# Fitting a minibinder to a single cache domain

This site poses a problem of mixed chemistry: tryptophan, methionine and small aliphatic residues lie close to acidic and basic side chains. A binder has to cover the nonpolar surface while accommodating the charges around it. The target is a single cache domain-containing protein from Plasticicumulans, and the binder is a 67-residue minibinder.

Target sequence: MKAVKFLSALMTSTVLAFSMVSAAHAWSTEKEARTLLKDAETYIQEKGQEAALAEFSKNPGPFVRNDLYVFALDEKGNYLASGADSRLIGKPIMAADAAGNPVGPRILEVANKSPAGGDVEYMWLNRSVNKVQKKVSHVKRVGDIVIGVGNYLPNN

Starting binder: DEEIFEKIFKKIKKEIDKHYPKGITDDQLVSVVIESFVKQGLDVDDPEEAKLLPKLMKKTLKYIKSQ

Backbone model:
Amino acid sequence: MKAVKFLSALMTSTVLAFSMVSAAHAWSTEKEARTLLKDAETYIQEKGQEAALAEFSKNPGPFVRNDLYVFALDEKGNYLASGADSRLIGKPIMAADAAGNPVGPRILEVANKSPAGGDVEYMWLNRSVNKVQKKVSHVKRVGDIVIGVGNYLPNN
Amino acid sequence: DEEIFEKIFKKIKKEIDKHYPKGITDDQLVSVVIESFVKQGLDVDDPEEAKLLPKLMKKTLKYIKSQ
């Protein structure tokens, strides 16, 4: 089972200090997130999907701006690209709601509902402050893929 | 092992009762659960560990409701 590392940490009773430092201006705005999403869409149009996916996954790279990054999903909700962590590529997005339902299907539904796309809210770890905060992901379909950029809200 | 997870669920319930005595919202619940498992060593950036999150949320909620 690929969760053995996590279970081993539980059995050792390792105490990890979780430092929650919140700075009200430490993360990017909605406007900046929407700008990055538009730039990502334009890049797909200008350079093609394969080149764009490779560029989105570069960290550092032109599609990683402060705490913002581009992610891309296939039609099944698996990552095609992530500026957060390239290990995610090929795997499903695993953020979940309070009932334990993964958010991937909801992202696909919202992105596919209209050409303009839409917004999806879910709780996720904000690495810039090491705190779980509400993330608003602006998502849309571009050709055969869904792209998104999420910004964090100041209140959790 | 169910027994190990039950100990963590008990800690989460205690933390919820202590900090949210008047009730917890869905967003707060997700935050407490994720932060609690990250504190125990869960790496949410490792996809093999992150895939446990939906199940951990469901099991935590089931435990809390049974109390």
């Amino acid at each position: 089972m690929k969760a053995v590392k996590f279970l081993s940490a539980l059995m050792t009773s390792t105490v990890l200090a979780f430092s929650m430092v919140s700075a009200a201006h430490a993360w990017s705005t909605e406007k900046e997130a929407r700008t990055l999403l538009k730039d990502a869409e334009t890049y797909i149009q200008e350079k093609g999907q394969e080149a764009a996916l490779a560029e989105f996954s570069k960290n550092p790279g032109p599609f990683v701006r402060n705490d913002l990054y581009v992610f891309a999903l296939d039609e099944k909700g698996n990552y095609l690209a992530s500026g957060a962590d390239s290990r995610l590529i090929g795997k499903p997005i695993m953020a979940a709601d309070a009932a334990g339902n993964p958010v991937g299907p909801r992202i696909l539904e919202v992105a596919n509902k209209s050409p303009a796309g839409g917004d999806v809210e879910y709780m996720w770890l904000n690495r810039s402050v090491n705190k779980v905060q509400k993330k608003v992901s602006h998502v849309k379909r571009v050709g055969d893929i869904v792209i998104g950029v999420g910004n964090y809200l100041p209140n959790n | 092992d169910e027994e190990i997870f039950e100990k963590i669920f008990k800690k989460i319930k205690k933390e919820i009762d202590k900090h949210y005595p008047k009730g917890i919202t869905d967003d707060q619940l997700v935050s407490v659960v994720i932060e609690s498992f990250v504190k125990q060593g869960l790496d949410v950036d490792d996809p093999e560990e992150a895939k446990l999150l939906p199940k951990l949320m469901k099991k935590t909620l089931k435990y809390i409701k049974s109390q």

All structures and changes in binding described here come from computation, not experiment. Each variant carries one replacement and is compared with the reference, the best design so far.

## 1. M57L

With M57L, in the binder's helix 3, the modelled interface deteriorates. Methionine rests against target A98, whereas the leucine variant cannot be placed with confidence. The shorter, branched side chain may fit less well in this setting.

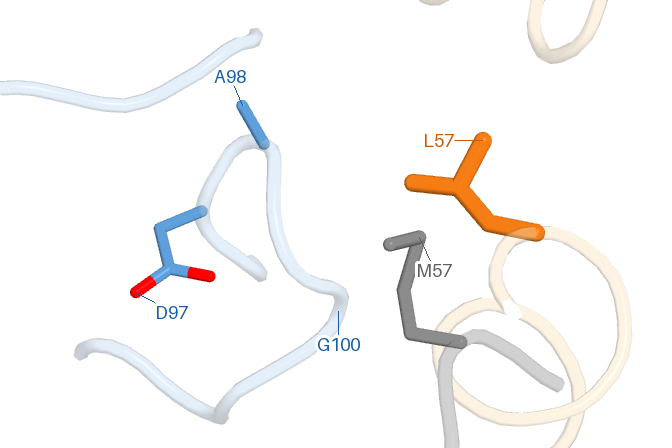
M57L near target D97, A98 and G100, with the old side chain gray, the new one orange and target residues blue. Dashes in these pictures mark polar contacts in a single prediction; the description keeps to bonds found in a majority of the models.

## 2. V30M

Replacing V30 in helix 2 with methionine makes the modelled interface worse. Valine sits against target D97, A98 and M123, and the variant has no reliable pose. A compact side chain probably suits this space better than a long one.

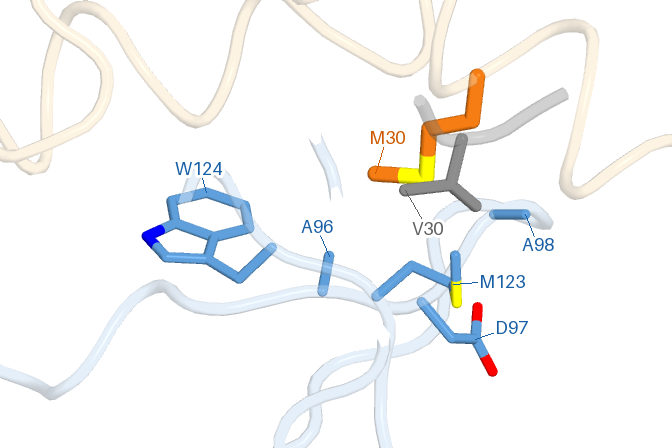
V30M beside target D97, A98 and M123.

## 3. P54S

The modelled interface deteriorates with P54S in helix 3. The proline ring meets target M94, A96 and P102, while serine leaves the binder's placement uncertain. A small polar residue may be a poor substitute for that rigid, nonpolar ring.

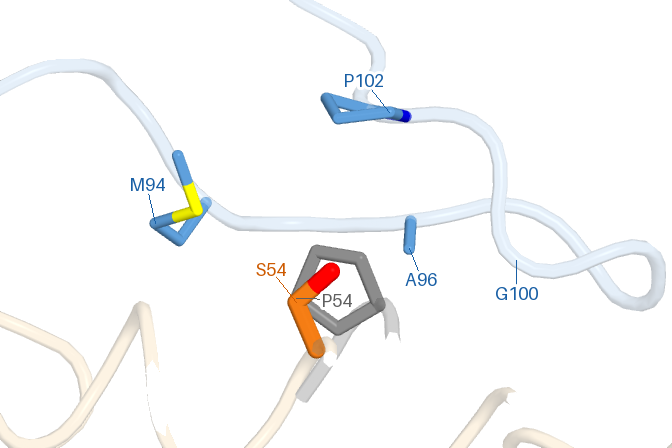
P54S, laid onto the earlier design's pose, near target M94, A96 and P102.

## 4. L61Y

L61Y, further along helix 3, greatly improves the modelled interface. Leucine only grazes target A98 and A99, but tyrosine lies against both, its broad ring plausibly covering these small residues. The gain comes even though binder E48 loses its salt bridge to target K91 and binder K58 leaves target G100. This variant becomes the reference.

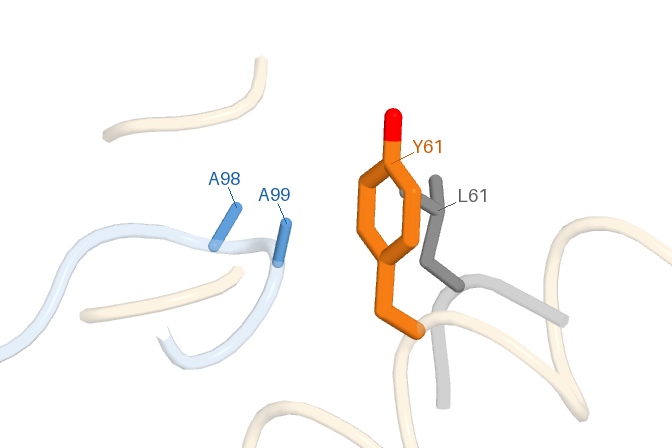
L61Y beside target A98 and A99.

## 5. D27Q

When D27 in helix 2 becomes glutamine, the modelled interface deteriorates. Both residues touch target M123, but only aspartate forms a salt bridge with target K134. Losing that charge pair is the likely cost.

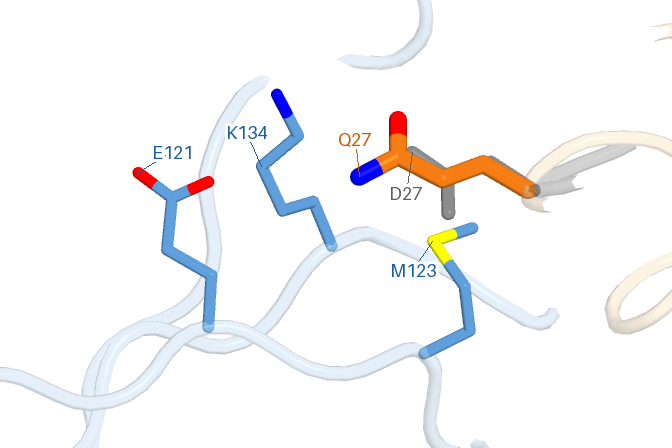
D27Q near target E121, M123 and K134.

## 6. M57L

Made in the reference that carries Y61, M57L improves the modelled interface. Position 57 trades target A98 for A96, and binder V30 loses contact with target D97. Binder I8, K11 and I12 also gain contacts with the target's N-terminal stretch, at L7, S13 and L16 respectively.

This variant differs from the first only by Y61, so the value of leucine depends on its neighbor one helical turn away. Perhaps tyrosine's cover of A98 frees it to settle elsewhere. The reference now carries both replacements.

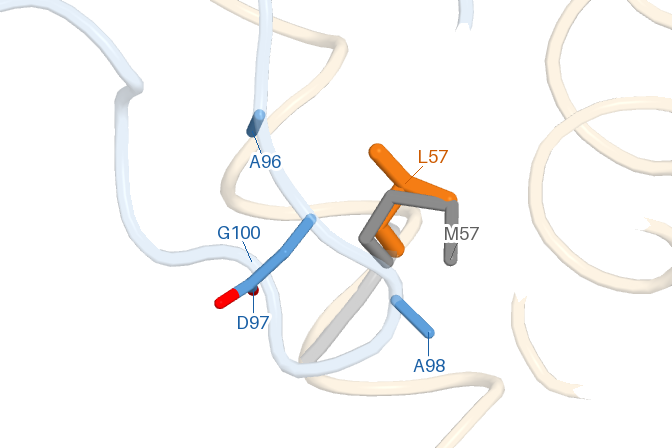
M57L beside target A96, A98 and G100.

## 7. L42I

L42I, in the binder's loop, worsens the modelled interface. Either isomer touches target F6, and binder Q40 now does too. However, binder F37 loses target L7 and L10, and binder K11 loses its hydrogen bond to the backbone of target S13. Branching nearer the backbone may disturb the packing around the loop.

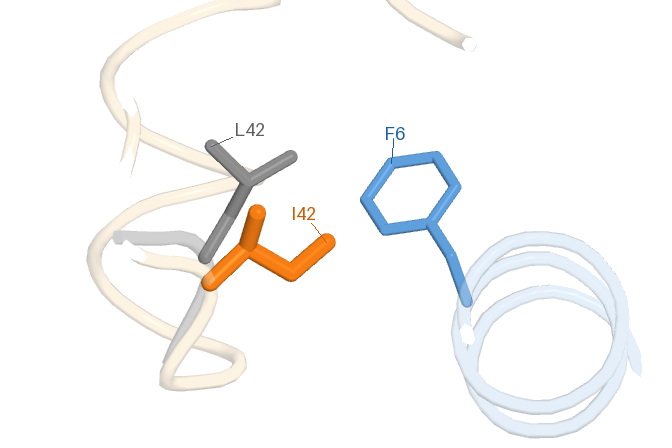
L42I next to target F6.

## 8. L53Q

With L53Q in helix 3, the modelled interface deteriorates sharply. Leucine packs against target W124, whereas glutamine merely brushes it, along with M94 and A95. A polar amide is probably poor cover for the indole ring. Several contacts with the target's N-terminal stretch also go, and a new hydrogen bond from binder S31 to the backbone of target V132 does not compensate.

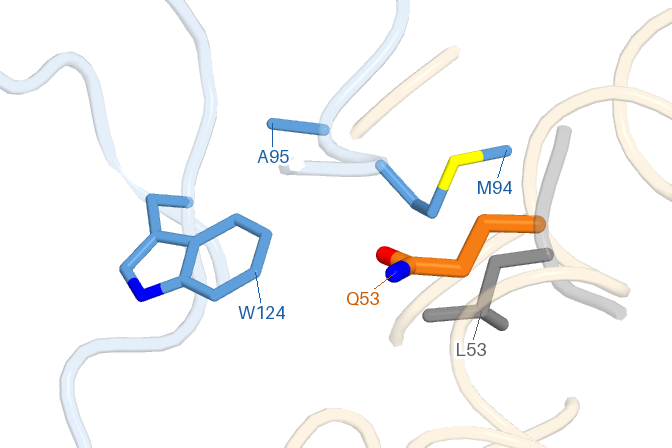
L53Q near target M94, A95 and W124.

## 9. D45E

Lengthening the loop residue D45 to glutamate improves the modelled interface. Aspartate forms a salt bridge with target R127 but sits close to the like charge of target D85. Glutamate touches both without that salt bridge or the close approach of like charges, so the extra methylene may relieve repulsion.

The pose shifts as well. Binder D43 pairs with R127, and binder L29 and L57 reach target A98 and G100, while some contacts with the target's N-terminal stretch disappear. E45 is carried into the reference.

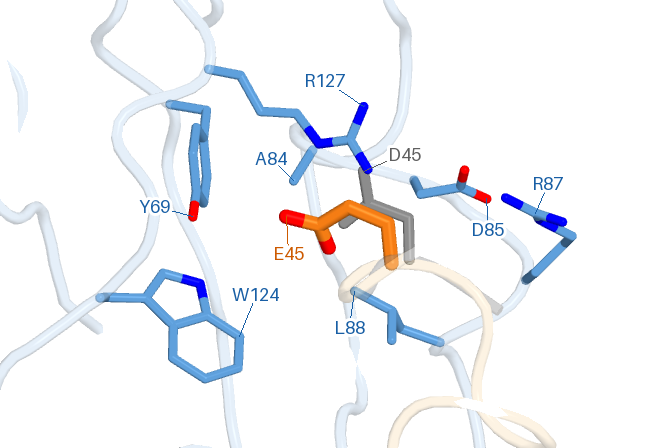
D45E among target D85, R87, W124 and R127.

## 10. P54T

P54T makes the modelled interface much worse. Proline contacts target M94, but threonine meets G100 instead, in a shifted pose. Binder L29 leaves target A98, E45 leaves target D85, and D46 loses a salt bridge with target R87. As with serine, a hydroxyl-bearing residue seems unable to replace the ring.

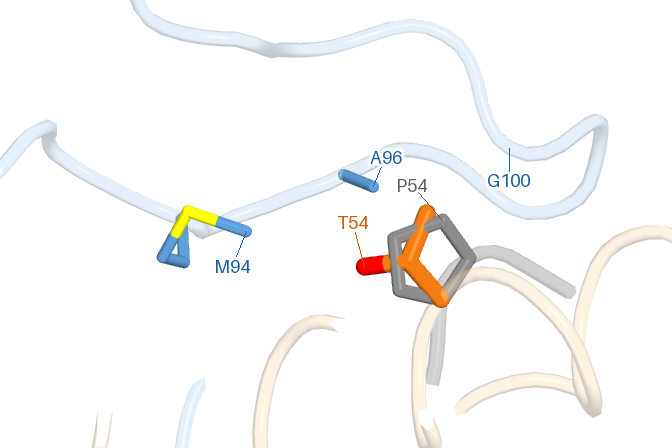
P54T near target M94, A96 and G100, with the old binder laid onto the new pose.

## 11. D26E

The modelled interface deteriorates markedly with D26E in helix 2. Aspartate lies against target A98, and the glutamate variant yields no trustworthy arrangement. Since the charge is unchanged, length or local conformation may matter, though the contacts do not say how.

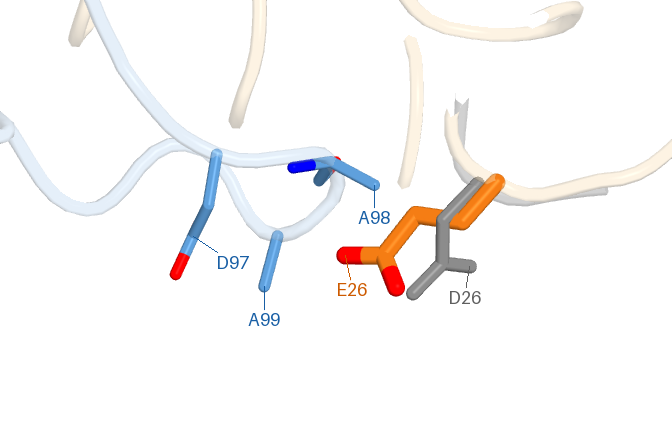
D26E, laid onto the earlier design's pose, near target D97, A98 and A99.

## 12. D27W

D27W brings a large deterioration in the modelled interface. Tryptophan spreads over target A98, E121, Y122, M123, K134 and N155 and hydrogen-bonds to E121, but, like glutamine, gives up the salt bridge to K134. The binder also moves, pulling its L29, S31 and I34 off target A98, V132 and W124 respectively. Broader contact at one position apparently cannot repay these losses.

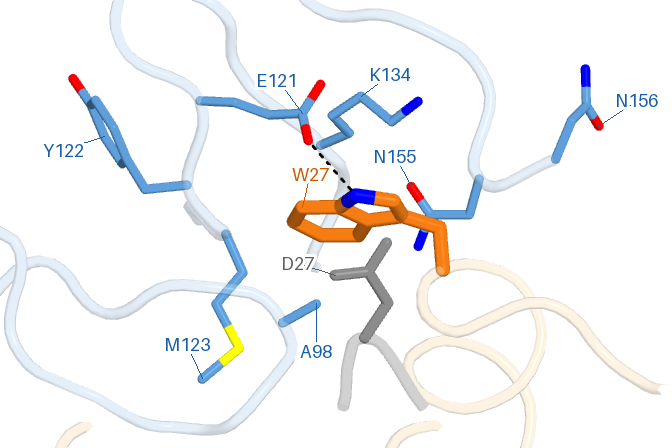
D27W among target A98, E121, Y122, M123, K134 and N155.

## 13. I34G

Removing the side chain in helix 2 with I34G severely worsens the modelled interface. Isoleucine spans target W124 and V132, and without it the model finds no dependable placement. Glycine probably leaves a hydrophobic gap and may also loosen the helix.

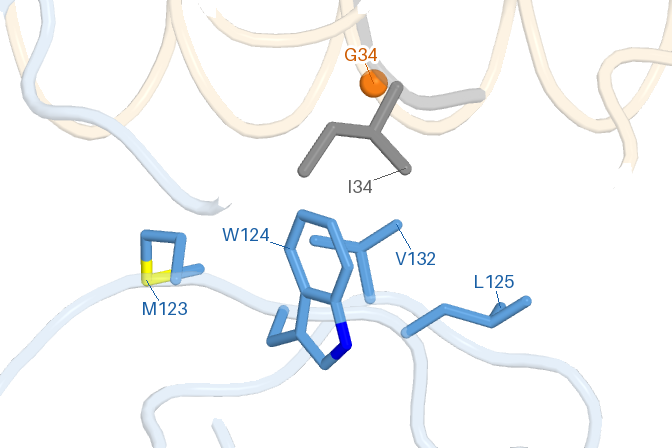
I34G, laid onto the earlier design's pose, near target W124 and V132.

## 14. V44H

With V44H in the loop, the modelled interface deteriorates greatly. Histidine touches target W124 and L125 just as valine does, so the contacts alone do not explain the result. A larger, more polar ring may suit this nonpolar patch poorly.

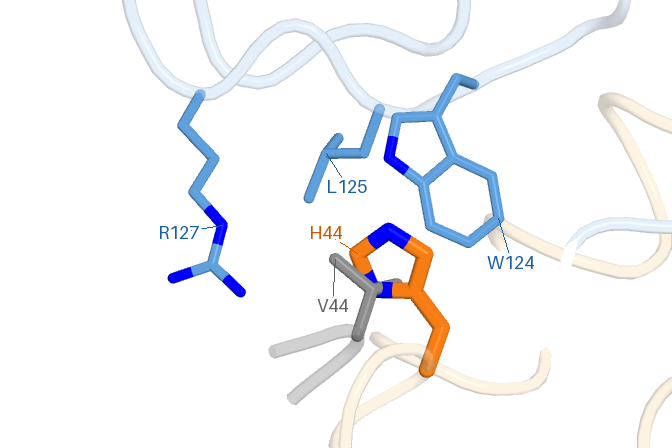
V44H beside target W124, L125 and R127.

## 15. E35N

E35N, in helix 2, leaves the modelled interface far worse. Glutamate lies along target V132, while the asparagine variant's position is unresolved. The shorter side chain may fail to reach, but lost charge and a weaker preference for helix could also contribute.

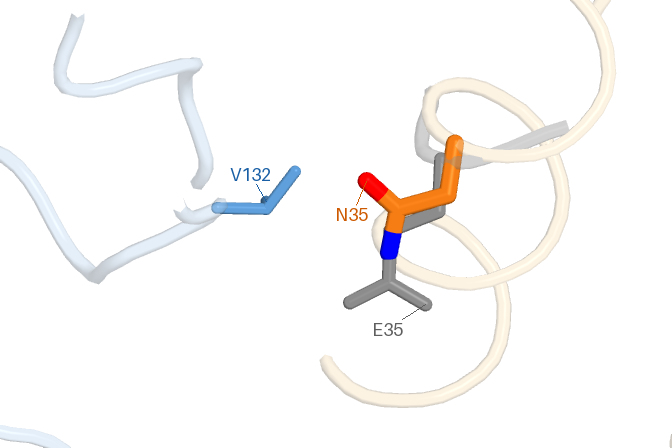
E35N, laid onto the earlier design's pose, near target V132.

## 16. E45Q

The modelled interface deteriorates steeply with E45Q. Glutamine keeps contact with target R127 but leaves D85, and the pose shifts. Binder D43 and D46 lose their salt bridges to target R127 and R87, and binder L29 loses target A98, despite new contacts for binder V30 and P54. Taken with D45E, this suggests that the position needs both glutamate's length and its charge.

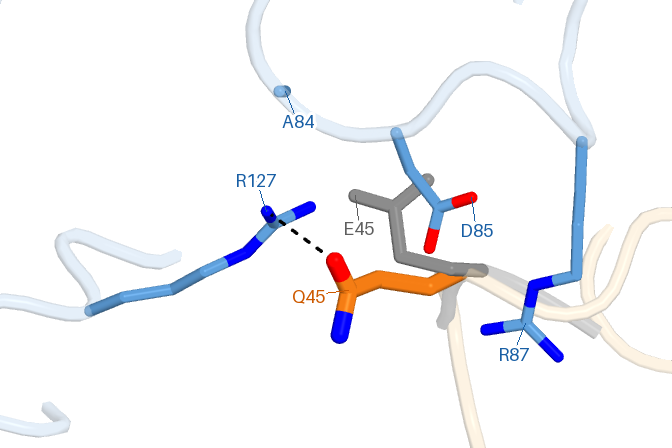
E45Q near target D85, R87 and R127, with the old binder laid onto the new pose.

## What this target wants from a binder

The best design combines D45E, M57L and L61Y. Its modelled interface is confidently placed and much improved over the start.

Final binder: DEEIFEKIFKKIKKEIDKHYPKGITDDQLVSVVIESFVKQGLDVEDPEEAKLLPKLLKKTYKYIKSQ

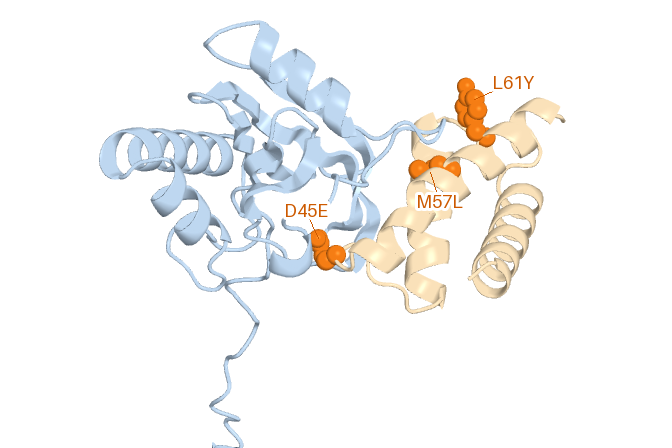
The final complex, with the target pale blue, the binder pale orange and the side chains that differ from the start as orange spheres.

The predictions favor an aliphatic center, with binder I34, V44 and L53 around target W124, and a compact V30 against target A98 and M123. Along helix 3, they favor proline at 54 against target M94 and tyrosine at 61 over target A98 and A99. Leucine at 57 is preferred once that tyrosine is present.

Around this center, they favor acidic residues of particular lengths. Binder D27 pairs with target K134, and the loop's D43, E45 and D46 face target R87 and R127. Aspartate is also preferred at 26, glutamate at 35 and leucine at 42.

The changes to avoid, according to these models, are polar or missing side chains in the center, neutral replacements for the acids at 27, 35 and 45, and added bulk at 26, 27 or 30.